# An antibody Fv against the UPF0102 protein Dace_0903

The starting design was an antibody Fv that sat across a helix and the neighbouring loops of its target, the bacterial UPF0102 protein Dace_0903.

Target sequence: MTQQRLTLGRWGEQQAADYLRRRLYRIVTCNYRCHYGEIDLIVRRGKTLAFVEVKTRKSRCYGTPQEAVTPRKQQQIIATAQHYLTTQQPSTQTVRFDVIAINVDGDKTQINHIVDAFELH

Starting design: VH: EVQLVQSGAEVKKPGESLKISCRGSGYTDTVVLLGWVRQMPGKGLEWMGIIFLGDSASRYSPSFQGQVTISADKSINTAYLQWSSLKASDTAMYYCARTVNNIGLLTLRSDYWGQGTLVTVSS VL: DIQMTQSPSSLSASVGDRVTITCRASQSIGKGLNWYQQKPGKTPKLLIYAANKLQSGVPSRFSGSGSGTDFTLTISSLQPEDFATYYCQQGRVSAPPSFGQGTKVEIK

Predicted structure:
Amino acid sequence: MTQQRLTLGRWGEQQAADYLRRRLYRIVTCNYRCHYGEIDLIVRRGKTLAFVEVKTRKSRCYGTPQEAVTPRKQQQIIATAQHYLTTQQPSTQTVRFDVIAINVDGDKTQINHIVDAFELH
Amino acid sequence: EVQLVQSGAEVKKPGESLKISCRGSGYTDTVVLLGWVRQMPGKGLEWMGIIFLGDSASRYSPSFQGQVTISADKSINTAYLQWSSLKASDTAMYYCARTVNNIGLLTLRSDYWGQGTLVTVSS
Amino acid sequence: DIQMTQSPSSLSASVGDRVTITCRASQSIGKGLNWYQQKPGKTPKLLIYAANKLQSGVPSRFSGSGSGTDFTLTISSLQPEDFATYYCQQGRVSAPPSFGQGTKVEIK
């Protein structure tokens, strides 16, 4: 169970990276970590830099609703992105926070890319 | 309310070392980012660098890279500005400022300032 | 680095006057501009951030406008406590912050 979850999470991040590459995103960083938390993927397309949370689940049915990222997790991701932006100083015009939800049902995989998933203030 | 209290004025000779401090209180945000700003006598404001209090990650202005050291001790909510060998041209007022990162707007702003530390370097 | 140029470098005005200060960035900074006030012998105080957002506790006679490279700070009716030096600052997270050279507002 625990080992399967760790393997599924890593596999899911690879699936999300492949999905994004096929849509012409460039992967800038995987698993960026700092004191405040971590971000699964940092990607770029055009003048937009996206911070991506990847959620992977095994599901018994198609169309399972996507689980929202909790306010606490959103705050951790936002703080980690602040650290990235300030220390790495990437050239970008806009930033975005996305969720990629991956549902695995036997041999079938459904990927739902939720663009602009966080409310920013 | 956020308050920043800086160490007292310093009178030094060229070649001496110096470390000045900025102690903060009243932080409510998870991220605390502190900046250092120089103001030479009769001159404008110059950004020197910033530091994350939580992990001491820092970023310097190119003009100050290698000229000063910015450090932090999060256990006492304190940031430091340090010279290994002072020059007469280091005579200035030095401010610390709490800096806010507005990630949606990709901007930084300094909304709380310390009282300043006057550093005088003369023979 | 992004250079910030303020205009004018100084001005004289009377209480009640409308005062306008401009700031030009050497390249586009979007709305990433802040305005600070500094009275003689005092610490700087944030007035305006993100080009046009008023900092809490700042009187509504202060306003900011602009985007890209050209920005303006306006004081709609100058008060005795507004005689100070004003600084713009580019605050884009993607570049080192930099200040304009300052604009001194003096009593006429």

All structures and binding effects here were computed and would need experimental confirmation. Binder residues are labelled heavy or light, and numbering is sequential along each chain, not by an antibody scheme.

Heavy CDR-H1 and CDR-H2 gathered around target H35, Y36 and the helix face bearing H83 and T86. Heavy CDR-H3 covered target Q82 and L85 and reached the adjoining strand, while light CDR-L3 met the end of the helix and the loop beyond. Each mutant was built on, and compared with, the best design so far, called the template.

## The CDR3 loops, behind the contact surface

The first mutant paired heavy V100L with light P96G. The valine had no stable contact with the target, and the proline only grazed target Q89. With both substitutions, the predicted association seemed to hold, and the template was kept. Neither new residue engaged the target, and hydrogen bonds from heavy N101 to target Q82 and light R92 to target T92 were lost at no evident net cost.

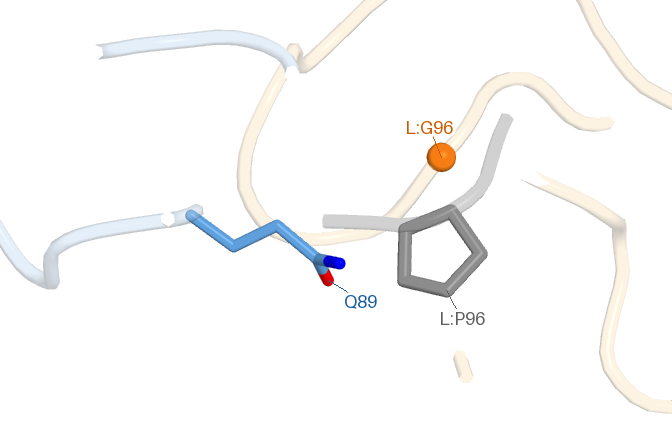
Light P96G beside target Q89, with the old side chain gray, the new one orange and target residues blue. Only one of the repeated predictions is pictured each time, with dashes for its possible hydrogen bonds; only those that persist from model to model count as bonds in the text.

Heavy V100S changed the same non-contacting valine alone. Predicted binding went down against the template. Serine made no lasting contact either, but the pose shifted. Since leucine had been tolerated, a hydrophobic residue here may support the loop from within.

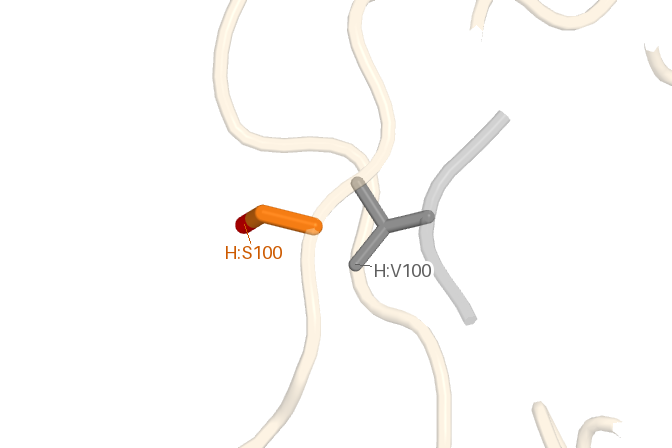
Heavy V100S, with no target residue near enough to be drawn.

## Along the target helix

Heavy A57D replaced a CDR-H2 alanine that rested on target H83. The computed verdict was destabilizing. Aspartate did form a hydrogen bond to that histidine, but this perhaps failed to repay the cost of stripping water from a second carboxylate near heavy D55.

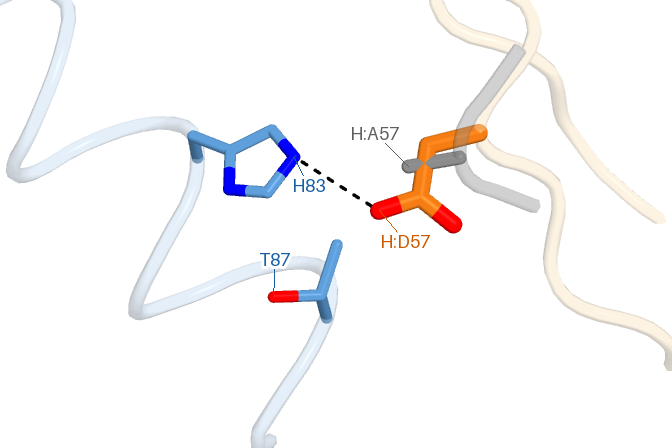
Heavy A57D with target H83 and T87.

Heavy I103F enlarged the CDR-H3 residue lodged among target A81, Q82, L85 and F97. The prediction was a regression from the template. Phenylalanine kept those partners and added target I78, but heavy N101 lost its hydrogen bonds to target Q82 and T86. The rigid ring may have fitted only by displacing its own loop.

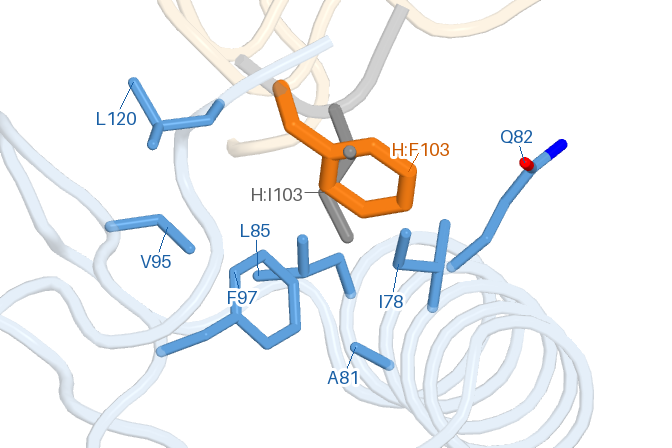
Heavy I103F among target I78, A81, Q82, L85 and F97.

Heavy D55K reversed the charge of a CDR-H2 residue that lay against target H35 and hydrogen-bonded to H83. Expected binding strength shrank sharply. The mutant could not be placed reliably, so its contacts were unknown. Lysine cannot accept a hydrogen bond as aspartate does, and probably suited the histidines poorly.

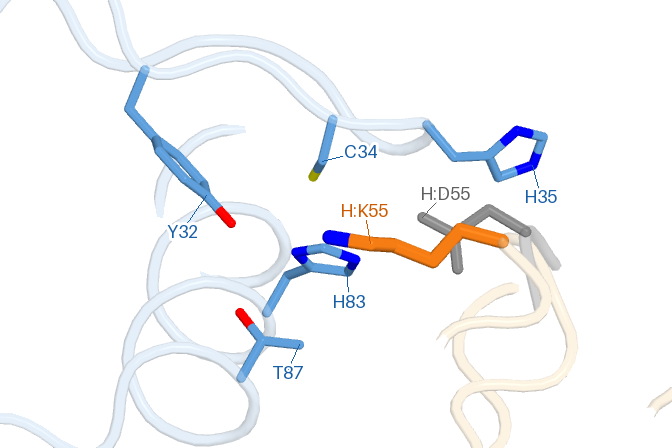
Heavy D55K laid onto the template's pose, near target H35, H83 and T87.

Heavy F52T came together with light S94Y. The phenylalanine had spanned target Y36, H83, T86 and T87, whereas the serine just brushed Q89 and P90. The modelled association seemed to deteriorate greatly, and no dependable pose emerged. Losing the central aromatic ring was a plausible cause, though crowding by the tyrosine could not be excluded.

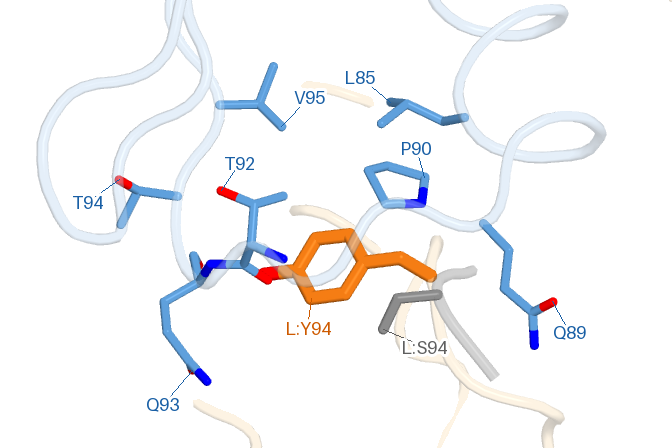
Light S94Y near target L85, Q89, P90 and T92.

Heavy R59L removed a CDR-H2 arginine that hydrogen-bonded to target Q89 and the backbone of T86. Predicted binding fell below the template's. Leucine still touched Q89 but could make neither bond, suggesting that the end of the helix favored a long hydrogen-bond donor.

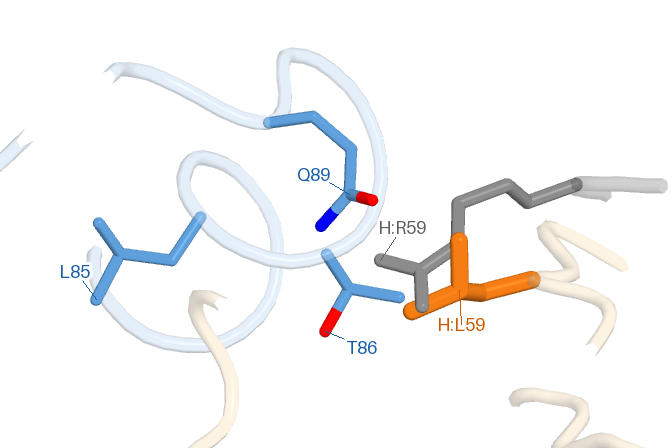
Heavy R59L with target L85, T86 and Q89.

## The flanks of the helix

Heavy L106Y altered a CDR-H3 leucine lying against target L85, Q93, T94 and V95. It was predicted to destabilize binding. Tyrosine kept L85, reached T92 and hydrogen-bonded to the backbone of P90, but gave up Q93 through V95. Packing along the strand was apparently worth more than the new polar contact.

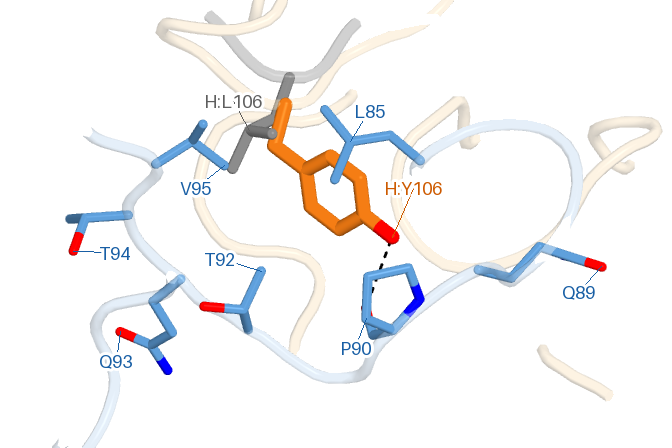
Heavy L106Y with target L85, P90, T92, T94 and V95.

Heavy V31L lengthened a CDR-H1 side chain that touched target Y36 and A79. The computed result was a step back from the template. Leucine added target Q82, while heavy T30 left Y36 and heavy N101 lost its hydrogen bonds to Q82. The extra length may have unsettled its neighbours.

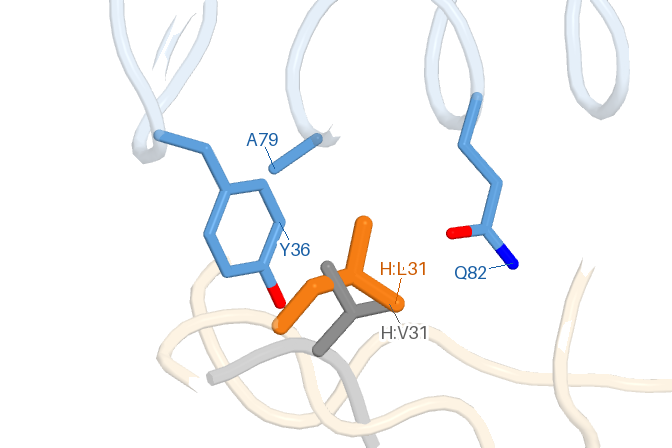
Heavy V31L with target Y36, A79 and Q82.

Heavy L33W replaced a CDR-H1 leucine in faint contact with target T86. Predicted binding strength dropped steeply. No trustworthy placement was found; the likeliest explanation was too little room for an indole ring.

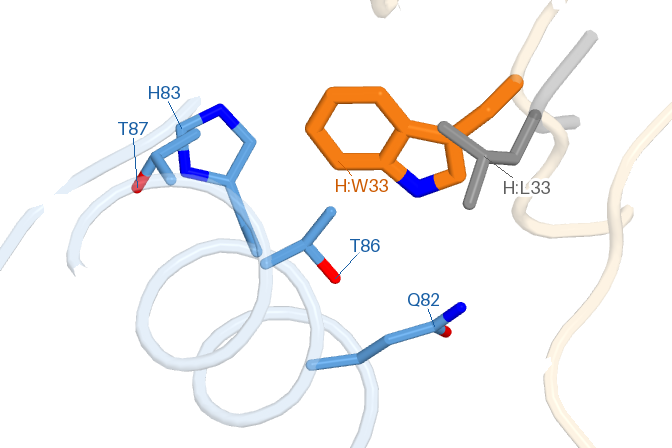
Heavy L33W near target Q82, H83, T86 and T87.

## The target loops at the rim

Light S94M changed only the CDR-L3 serine that skimmed target Q89 and P90. With it, the predicted association seemed to improve, and this mutant became the template. Methionine settled against target Q89, P90 and T92, its flexible chain presumably following a surface that serine was too short to cover.

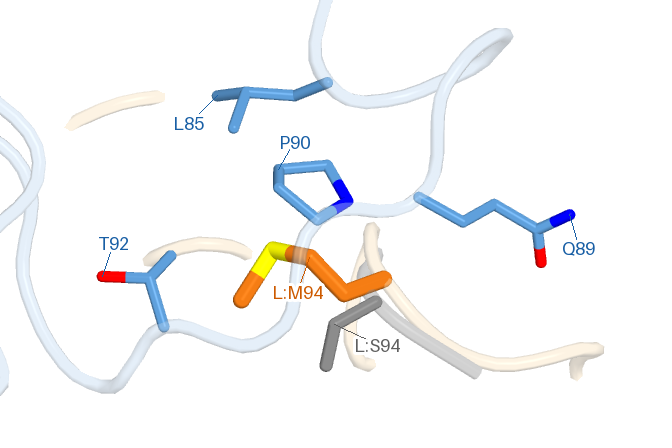
Light S94M with target L85, Q89, P90 and T92.

Heavy G54A added a methyl group where CDR-H2 had scarcely met target H35 and Y36. Computed binding went up, and the substitution was carried forward. Alanine packed against both residues with no other contact changing, consistent with filling a small gap.

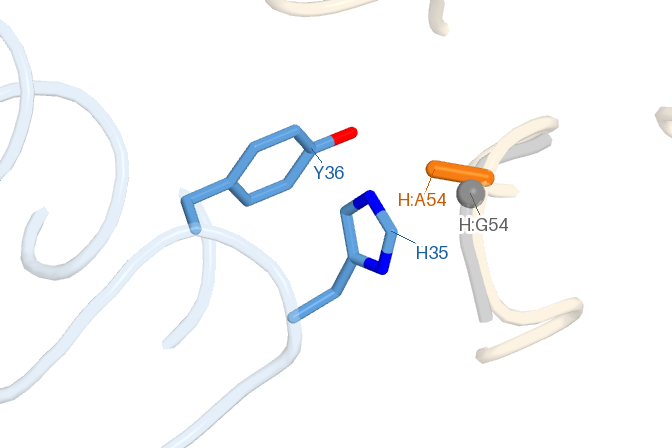
Heavy G54A beside target H35 and Y36.

## The helix face and its surroundings

Heavy N101L was combined with light G30Y. The CDR-H3 asparagine had hydrogen-bonded to target T86 and, through its backbone, to Q82; the CDR-L1 glycine had no persistent contact. The pair was predicted to stabilize binding, and both entered the template. Leucine lay against target Q82 and L85, tyrosine reached Q93, and light M94 slipped off Q89 and P90. Added packing probably outweighed the lost hydrogen bonds, but neither substitution could be credited alone.

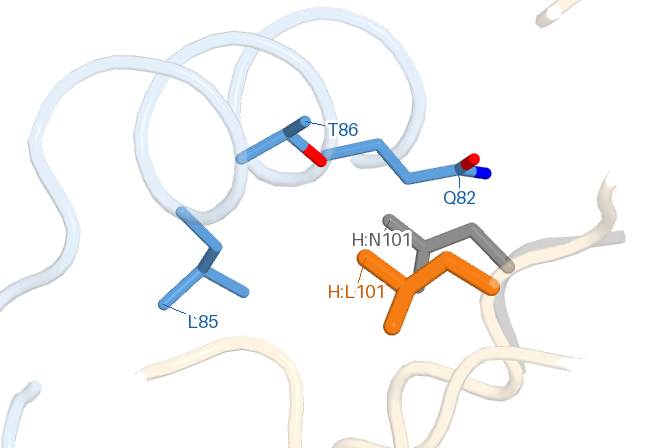
Heavy N101L with target Q82, L85 and T86.

Heavy V31N and heavy R59D were made together. The valine had touched target Y36, A79 and Q82, and the arginine had contacted Q89 and bonded to the backbone of T86. The prediction was a large regression, with no reliable pose. Polarity at a packing site, a negative charge facing a backbone carbonyl, or both could have been responsible.

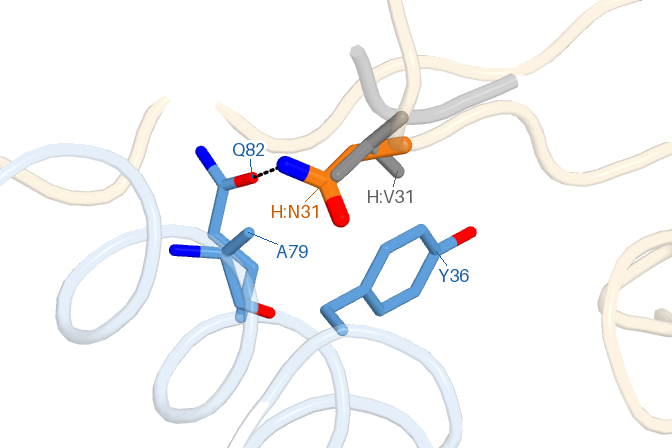
Heavy V31N near target Y36, A79 and Q82.

## The strand and outer edges

Light M94S restored serine where methionine now touched only target T92. Expected binding strength persisted, and the template kept methionine. Serine lightly met target Q89 and P90, while heavy R59 regained a hydrogen bond to Q89 and heavy L106 picked up T92 and Q93. Methionine's earlier advantage thus seemed to depend on its surroundings.

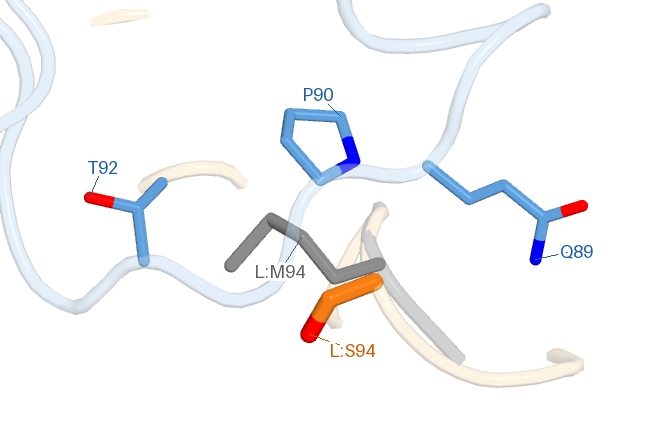
Light M94S with target Q89, P90 and T92.

Heavy L106I moved the branch point of the side chain resting on target L85, T94 and V95. The modelled association seemed to hold, and leucine stayed. Isoleucine traded L85 for T92 but, unlike tyrosine, retained T94 and V95, which may explain why it was tolerated.

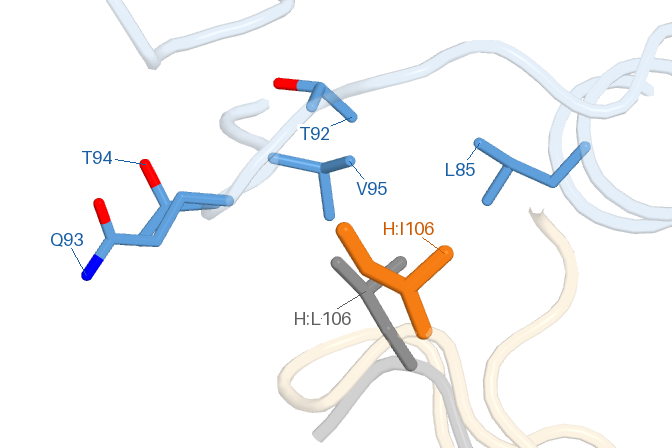
Heavy L106I with target L85, T92, T94 and V95.

Heavy T30Q lengthened a CDR-H1 residue leaning on target Y36. Predicted binding was flat, and the template was unchanged. Glutamine made the same contact, so its reach apparently added nothing.

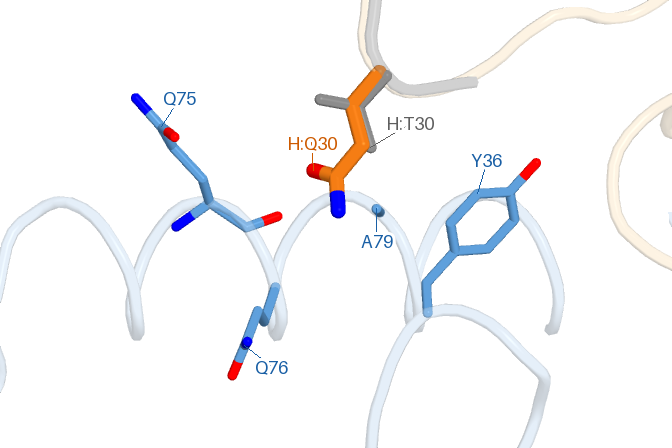
Heavy T30Q with target Y36, Q75, Q76 and A79.

## The whole interface

The best design carried heavy G54A, heavy N101L, light G30Y and light S94M, and was predicted to bind far better than the start.

Final design: VH: EVQLVQSGAEVKKPGESLKISCRGSGYTDTVVLLGWVRQMPGKGLEWMGIIFLADSASRYSPSFQGQVTISADKSINTAYLQWSSLKASDTAMYYCARTVLNIGLLTLRSDYWGQGTLVTVSS VL: DIQMTQSPSSLSASVGDRVTITCRASQSIYKGLNWYQQKPGKTPKLLIYAANKLQSGVPSRFSGSGSGTDFTLTISSLQPEDFATYYCQQGRVMAPPSFGQGTKVEIK

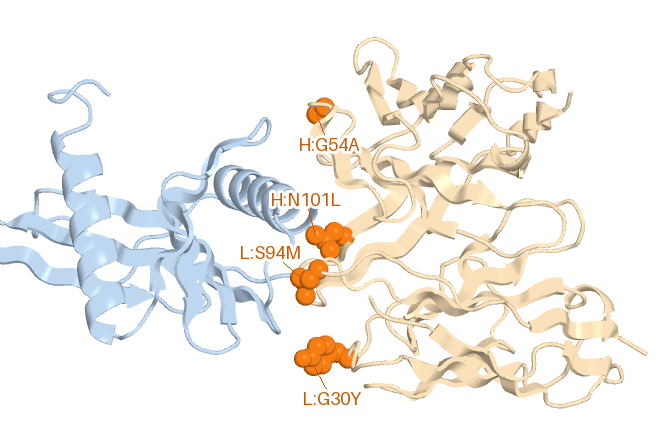
The final complex, with the target pale blue, the binder pale orange and side chains that differ from the start as orange spheres.

The predictions favored aliphatic side chains at heavy 103 and 106, covering the hydrophobic patch around target L85, V95 and F97, together with heavy L101 and light Y30 as a pair. Around target H35, Y36 and H83, they favored keeping the aromatic heavy F52 and the acceptor heavy D55, with compact residues at heavy 31, 54 and 57. Heavy R59 supplied a donor for the backbone of target T86, and heavy 100 did best when hydrophobic. Heavy 30 tolerated glutamine, and methionine at light 94 helped at first but later appeared dispensable.

The changes to avoid, by these predictions, were large aromatic rings at heavy 33, 103 and 106, a positive charge at heavy 55, a negative one at heavy 57, and loss of the arginine. Gains came with added packing that left the main anchors in place, while a new hydrogen bond alone was no assurance of better predicted binding.